Scientist: How does a nanobody grip a mostly helical surface where small hydrophobic residues and glycines lie among charged side chains? That is the problem at this site on a SnoaL-like domain-containing protein from Actinomycetes.

The target: MTTPLGQVQAFYTAARSADAVGLAKLLHPGFEAHTAPGMPCGAGGAFHGPDEALGRIWGAVYQEFETVPYPETWQETSDGTFVVTGHYRGTARSTGRAYEAEFVHLWRVADDKLSWLHQYTDTTRWNEALTPIERV

The starting nanobody: QVQLVESGGGMVQPGGSLRLSCAASGFTVNDYLMSWVRRAPGKGPEWVSYIFSGSDTPIYADSVKGRFTISRDNAKNTLYLQMNSLKPEDTALYYCARLGWDGGDFNIYWGQGTQVTVSS

Folding the sequences together gives this model.
């Protein structure tokens, strides 16, 4: 028996292990995502359907970053939206720079699948990591 | 009508290269999450690479990073796996997989596989 909270938790388990198939299995065929507009790699904005979201958000991010979203707090609104706060921690592959970016993820669940994501994150941290450190 | 046909396998010495092809029919490769999966003797499936719909943004398993390159040719509706610096542990049956949603259920479609053997 799956629960809505259990499906949200499973997302973070799949992300931690880079399990693209496990992540894909969690997504509703009508999945909608909104990510912070300032995300690099073309990963910011609105994405429609699970295939687009997998490729243009998570695929694009994982190509440029080795990173994991670490959830820290969990809340549920009275209308069933899950609010997860935490930090991404990792490195940008092109620069080798380590970074940490705070996030808030808003999730909704329909038909035992993740149906909606809205991401807020500190995009300055993401973009700084892609910028080489200038040396004299 | 959906069909995936792998080819390009064979025997090669350690350090050699092979290019696998997956000819797809009945669907457009660029519209789906595509993957190469291998099954080594006595082991379960290992998902070695993914390429996402509408994107040239691949993901690789750690065991093949820097050695394998997944790509697609949309004009030929074909998925490729370029395998360089091959090792004996890369010996496996390699499958092309299409991942996607059919009527609300996530499904995986497989080809018949092509054998890669790396030995001296």
């Amino acid at each position: 028996m799956t629960t809505p909270l259990g499906q949200v938790q499973a997302f973070y388990t799949a992300a931690r292990s880079a399990d693209a198939v496990g992540l894909a299995k969690l997504l509703h065929p009508g999945f909608e995502a909104h990510t912070a507009p300032g995300m690099p790699c073309g990963a910011g904005g609105a994405f429609h359907g699970p295939d687009e979201a997998l490729g243009r958000i998570w695929g694009a991010v994982y190509q440029e970053f080795e990173t994991v979203p670490y959830p820290e707090t969990w809340q549920e609104t009275s209308d069933g939206t899950f609010v997860v706060t935490g930090h991404y921690r990792g490195t940008a592959r092109s620069t080798g720079r380590a970074y940490e970016a705070e996030f808030v993820h808003l999730w909704r669940v329909a038909d035992d699948k993740l149906s909606w994501l809205h991401q807020y994150t500190d995009t300055t941290r993401w973009n700084e990591a892609l910028t080489p450190i200038e040396r004299v | 009508q959906v069909q995936l046909v792998e080819s390009g396998g064979g025997m090669v010495q350690p350090g050699g290269s092979l290019r696998l092809s997956c000819a797809a029919s009945g669907f457009t490769v660029n519209d789906y999450l595509m993957s190469w999966v291998r099954r080594a003797p006595g082991k379960g499936p290992e998902w070695v690479s993914y390429i996402f719909s509408g994107s040239d943004t691949p993901i690789y398993a750690d065991s093949v990073k820097g050695r394998f390159t997944i790509s697609r040719d949309n004009a030929k509706n074909t998925l490729y796996l370029q395998m360089n610096s091959l090792k004996p542990e890369d010996t496996a049956l390699y499958y092309c997989a299409r991942l996607g949603w059919d009527g609300g259920d996530f499904n995986i479609y497989w080809g018949q596989g092509t054998q890669v053997t790396v030995s001296s």

Colleague: All structures and binding effects here are computational predictions, with no experimental measurements behind them. Numbering is sequential along each chain, not by an antibody scheme. Initially, the binder's framework Trp47 and CDR2 Tyr50 meet target Val21, while its CDR3 Trp101 lies against target Ala24, Leu27, Pro29, Pro50 and Asp51. Each step is compared with the incumbent, the best design so far.

Scientist: Does F106W give the binder better affinity?

Colleague: No, poorer predicted affinity. Phe106 in CDR3 rests on target Ala24 and Lys25, whereas the tryptophan variant has no reliable placement. The larger ring may fit badly, and Phe106 stays.

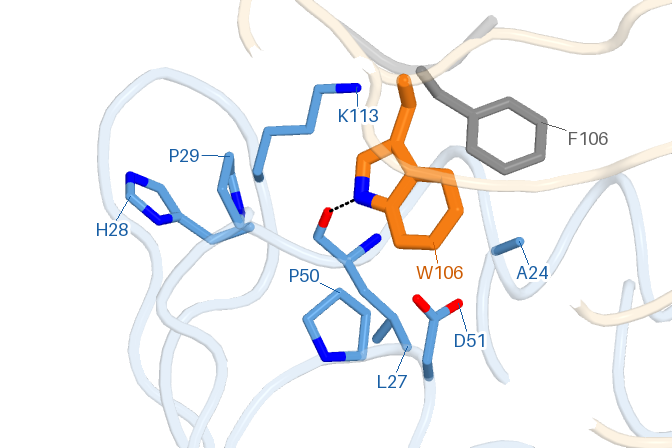
F106W (old side chain gray, new orange), with target residues in blue, including Ala24, Leu27 and Pro29. Only one of the repeated predictions is pictured each time, with dashes for its possible hydrogen bonds; some don't hold up in repeat predictions, and the text doesn't count them.

Scientist: Suppose CDR2 takes G54N, S55T and P58A. Is that an upgrade?

Colleague: Yes, a predicted upgrade, and all three carry forward. Asn54 grazes target Arg56 and Thr55 settles against it, while the backbone of Ala58 hydrogen-bonds to target Gln63. Binder Ser53 loses its packing on target Asp51. Removing proline frees a backbone NH, which may help, but no mutation is isolated here.

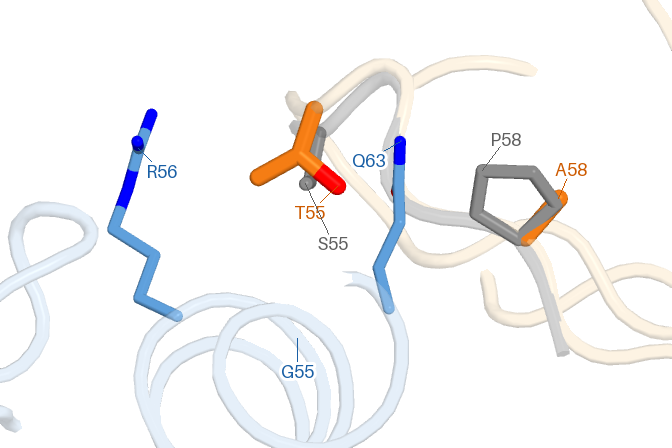
S55T and P58A, with target Gly55, Arg56 and Gln63.

Scientist: Do Y50Q and S53T make a stronger binder or a weaker one?

Colleague: A far weaker one in the model, so the incumbent stands. Binder Tyr50 covers target Ala20 and Val21, and Ser53 brushes target Asp51 and Glu52; the variant cannot be placed confidently. Losing the aromatic cover is a plausible cause, though threonine could contribute.

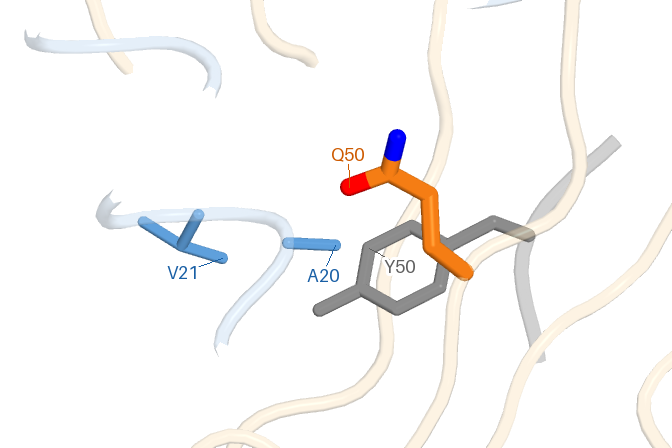
Y50Q, with target Ala20 and Val21.

Scientist: Explain briefly how L33W changes binding.

Colleague: It greatly boosts predicted binding and joins the incumbent. Leu33 in CDR1 hardly reaches target Asp51 and Leu54, whereas tryptophan spreads across target Ala20, Val21, Ala24 and Leu54. Covering that hydrophobic patch probably outweighs the lost packing between binder Thr55 and target Arg56.

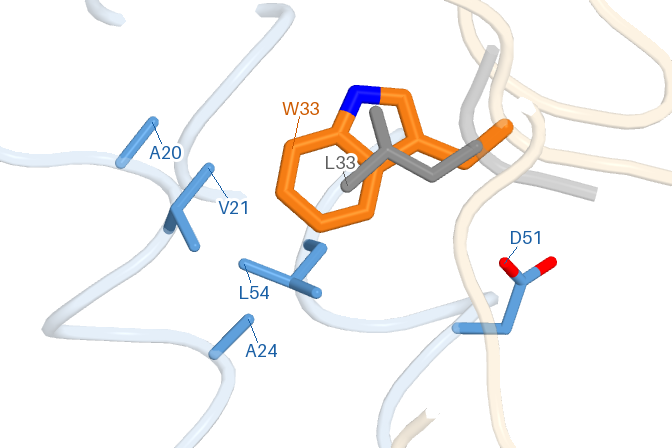
L33W, with target Ala20, Val21, Ala24, Asp51 and Leu54.

Scientist: A58W: good idea or bad idea for binding?

Colleague: Bad idea; computed binding drops, and Ala58 stays. Tryptophan keeps the backbone hydrogen bond to target Gln63 and adds packing there, but binder Ile59 stops packing on that glutamine. The ring may simply displace a useful neighbour.

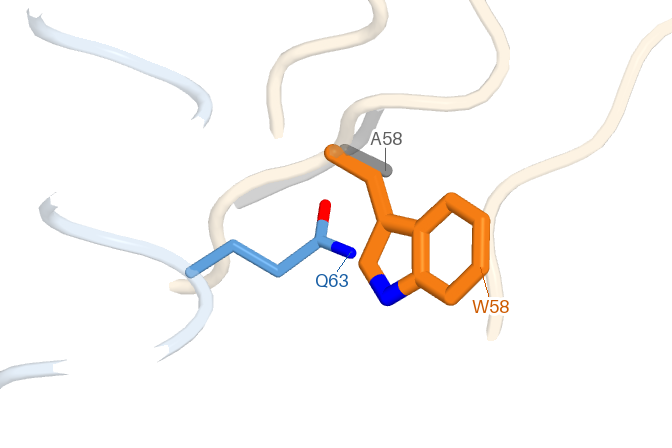
A58W, with target Gln63.

Scientist: Are F52L and G104I tolerated without loss of affinity?

Colleague: No, much predicted affinity is lost, and neither is kept. Phe52 in CDR2 lies on target Leu54, Gly55 and Gly59, while Gly104 in CDR3 skims target Pro29. The variant has no dependable pose. Glycines expose helix backbone that a flat ring may cover better than leucine, but either mutation could be responsible.

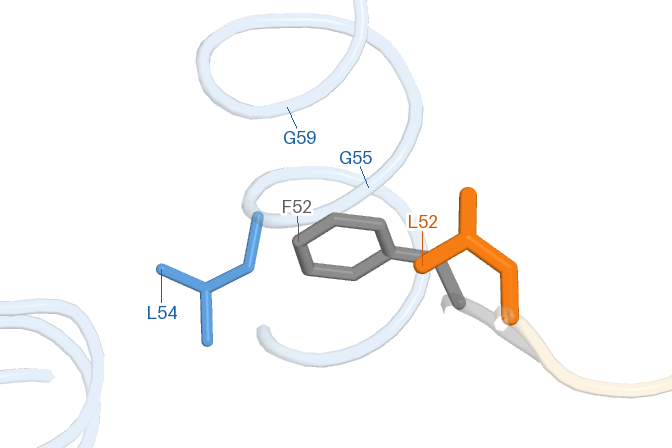
F52L, with target Leu54, Gly55 and Gly59.

Scientist: Does S53R give better affinity than the incumbent has?

Colleague: No, about equal predicted affinity, so serine stays. Its hydrogen bond to target Asp51 gives way to arginine packing on the same residue, apparently an even trade.

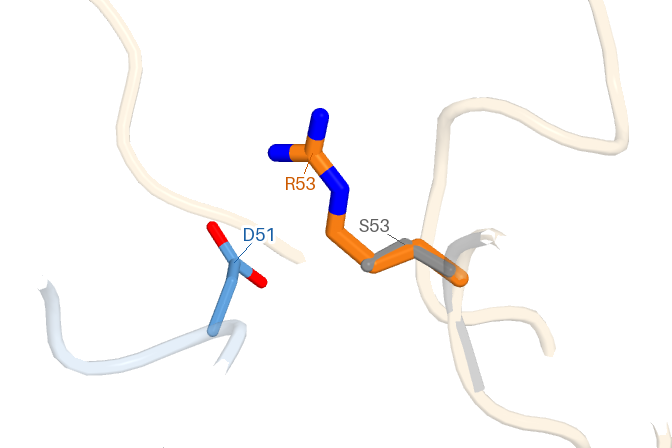
S53R, with target Asp51.

Scientist: Suppose S53R comes with D56Q and I108M. Is that step an upgrade?

Colleague: No, a large predicted downgrade, and it is dropped. Arg53 now forms a salt bridge with target Asp51. Binder position 56 still only grazes target Gln63, and Met108 in CDR3 brushes target Lys25 as well as Val21. Elsewhere, Trp33 loses target Val21, Ile59 loses target Gln63, and Asn54 loses a backbone hydrogen bond to target Arg56. Those losses may outweigh the salt bridge, though no single mutation can be blamed.

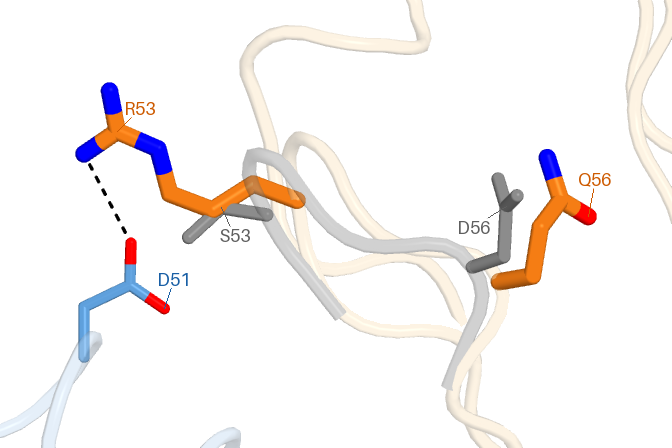
S53R and D56Q, with target Asp51.

Scientist: Which describes the S53D variant, stronger or weaker?

Colleague: Far weaker, by prediction, so the incumbent holds. Serine hydrogen-bonds to target Asp51, whereas the aspartate variant finds no trustworthy pose. Repulsion between neighbouring carboxylates is the likely reason.

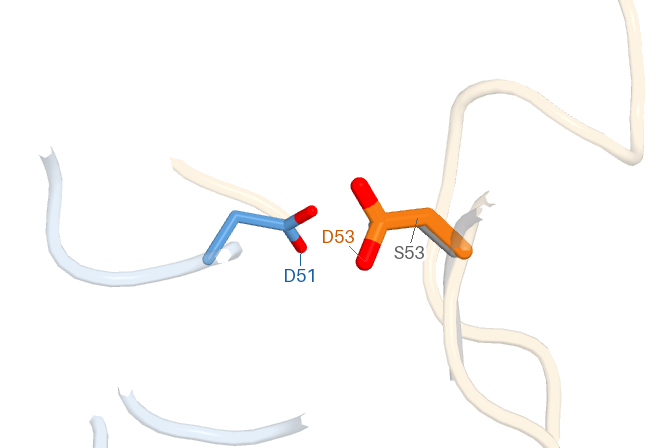
S53D laid onto the earlier design's pose, with target Asp51.

Scientist: How does S53A change binding?

Colleague: It boosts modelled binding and carries forward. Alanine gives up the hydrogen bond and sets its methyl group against target Asp51. A compact fit seems to matter more than that bond, perhaps because burying a hydroxyl means stripping away its water.

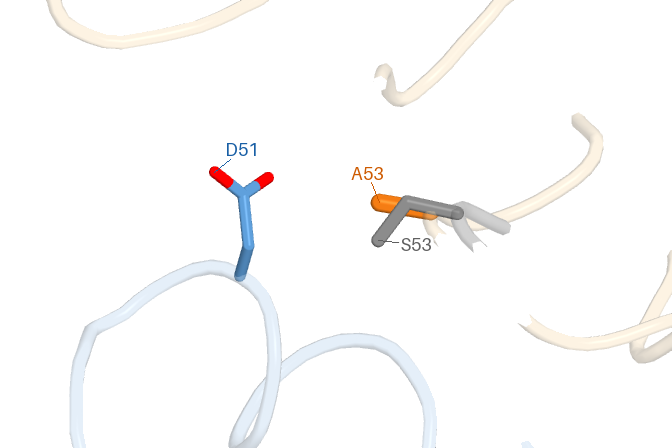
S53A, with target Asp51.

Scientist: And F106L, good idea or bad?

Colleague: Neither, really. Predicted binding holds steady, and Phe106 remains. Leucine keeps target Ala24 and Lys25 but loses Val21, while binder Asp105 gains a salt bridge with target Lys113. The changes may offset each other.

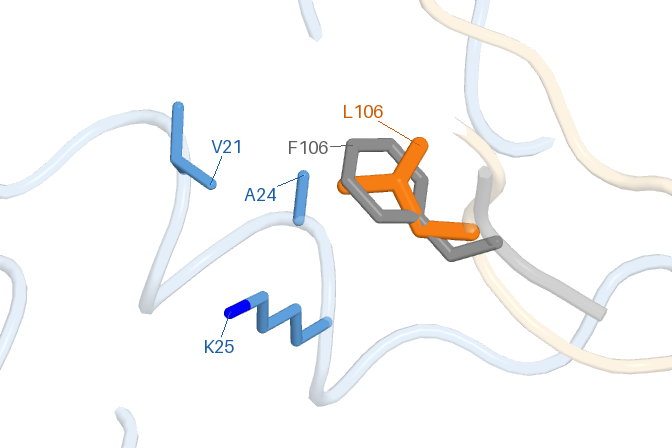
F106L, with target Val21, Ala24 and Lys25.

Scientist: Is F52V tolerated?

Colleague: No, computed affinity falls sharply, so Phe52 stays. Its ring spans target Leu54, Gly55 and Gly59, and with valine no convincing pose emerges. This step isolates the position and suggests that a short, branched side chain cannot cover that flat stretch.

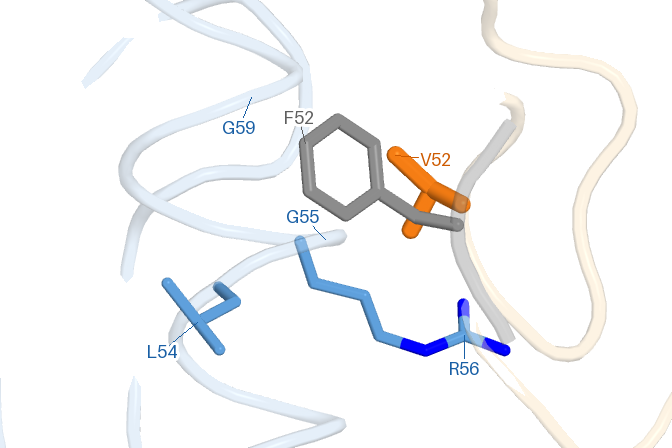
F52V laid onto the earlier design's pose, with target Leu54, Gly55, Arg56 and Gly59.

Scientist: Do W33M and T57I together give better affinity?

Colleague: Yes, better predicted affinity, and both are kept. In CDR2, Thr57 meets target Gly59 and Gln63, whereas Ile57 meets target Gly59 and Ala60, plausibly a better nonpolar match. Yet Met33 trades tryptophan's broad packing for glancing contact with target Ala24, Asp51 and Leu54, and binder Phe106 loses target Val21. The contacts do not readily explain the gain, and neither mutation earns sole credit.

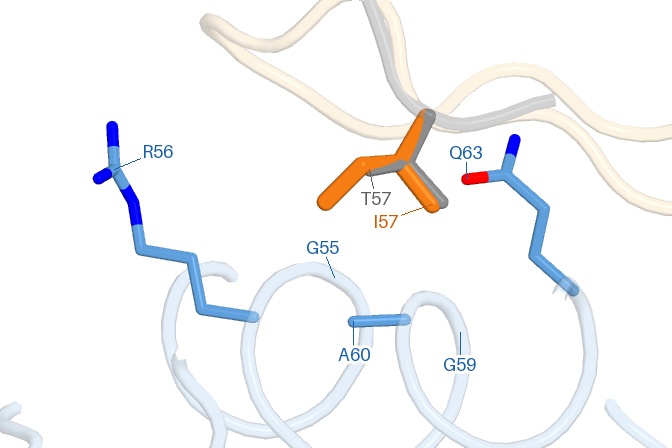
T57I, with target Gly59, Ala60, Gln63 and their neighbours.

Scientist: Suppose A53I is swapped in. An upgrade?

Colleague: No, a predicted downgrade, so alanine stays. Both side chains sit against target Asp51, so the contacts leave this unexplained. Branching near the backbone may be harder to accommodate than a methyl group or flexible arginine.

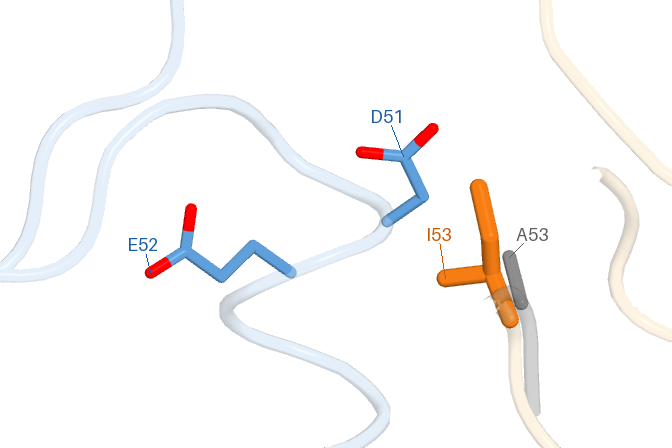
A53I, with target Asp51 and Glu52.

Scientist: Is the Y50E variant stronger or weaker than the incumbent?

Colleague: Weaker in the model, and it is set aside. Glutamate only skims target Ala20 and Val21, which tyrosine covers. Binder Trp47 also loses target Val21, although Met33 gains packing on target Leu54. A carboxylate probably suits this nonpolar patch poorly.

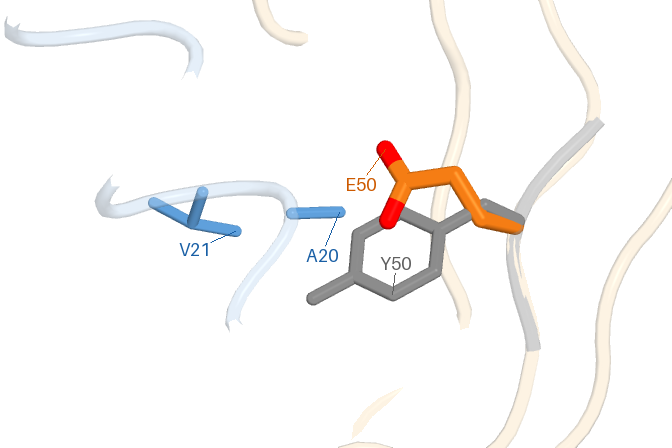
Y50E, with target Ala20 and Val21.

Scientist: Which design is best overall?

Colleague: The one carrying L33M, S53A, G54N, S55T, T57I and P58A. It is predicted to bind far better than the start, with a confidently modelled interface.

Its sequence: QVQLVESGGGMVQPGGSLRLSCAASGFTVNDYMMSWVRRAPGKGPEWVSYIFANTDIAIYADSVKGRFTISRDNAKNTLYLQMNSLKPEDTALYYCARLGWDGGDFNIYWGQGTQVTVSS

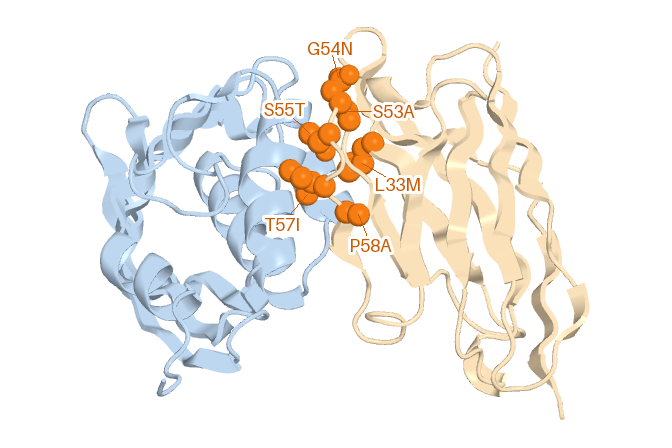
The final complex, with the target pale blue, the binder pale orange and side chains that differ from the start as orange spheres.

Scientist: So what does this target want from a binder?

Colleague: The predictions favor aromatic cover from CDR2: Tyr50 over target Ala20 and Val21, and Phe52 over target Leu54, Gly55 and Gly59. Binder Trp47, Ile59 and Trp101 also carry the interface, though no step varies them. Binder position 53 does best with alanine against target Asp51, and position 106 accepts phenylalanine or leucine. Binder Asn54, Thr55 and Ala58 are favored as a group, with a backbone hydrogen bond to target Gln63. At binder position 33, tryptophan far outperforms leucine, and methionine paired with Ile57 does better still.

They disfavor acidic side chains at binder positions 50 and 53, valine at 52, isoleucine at 53, and tryptophan at 58 or 106.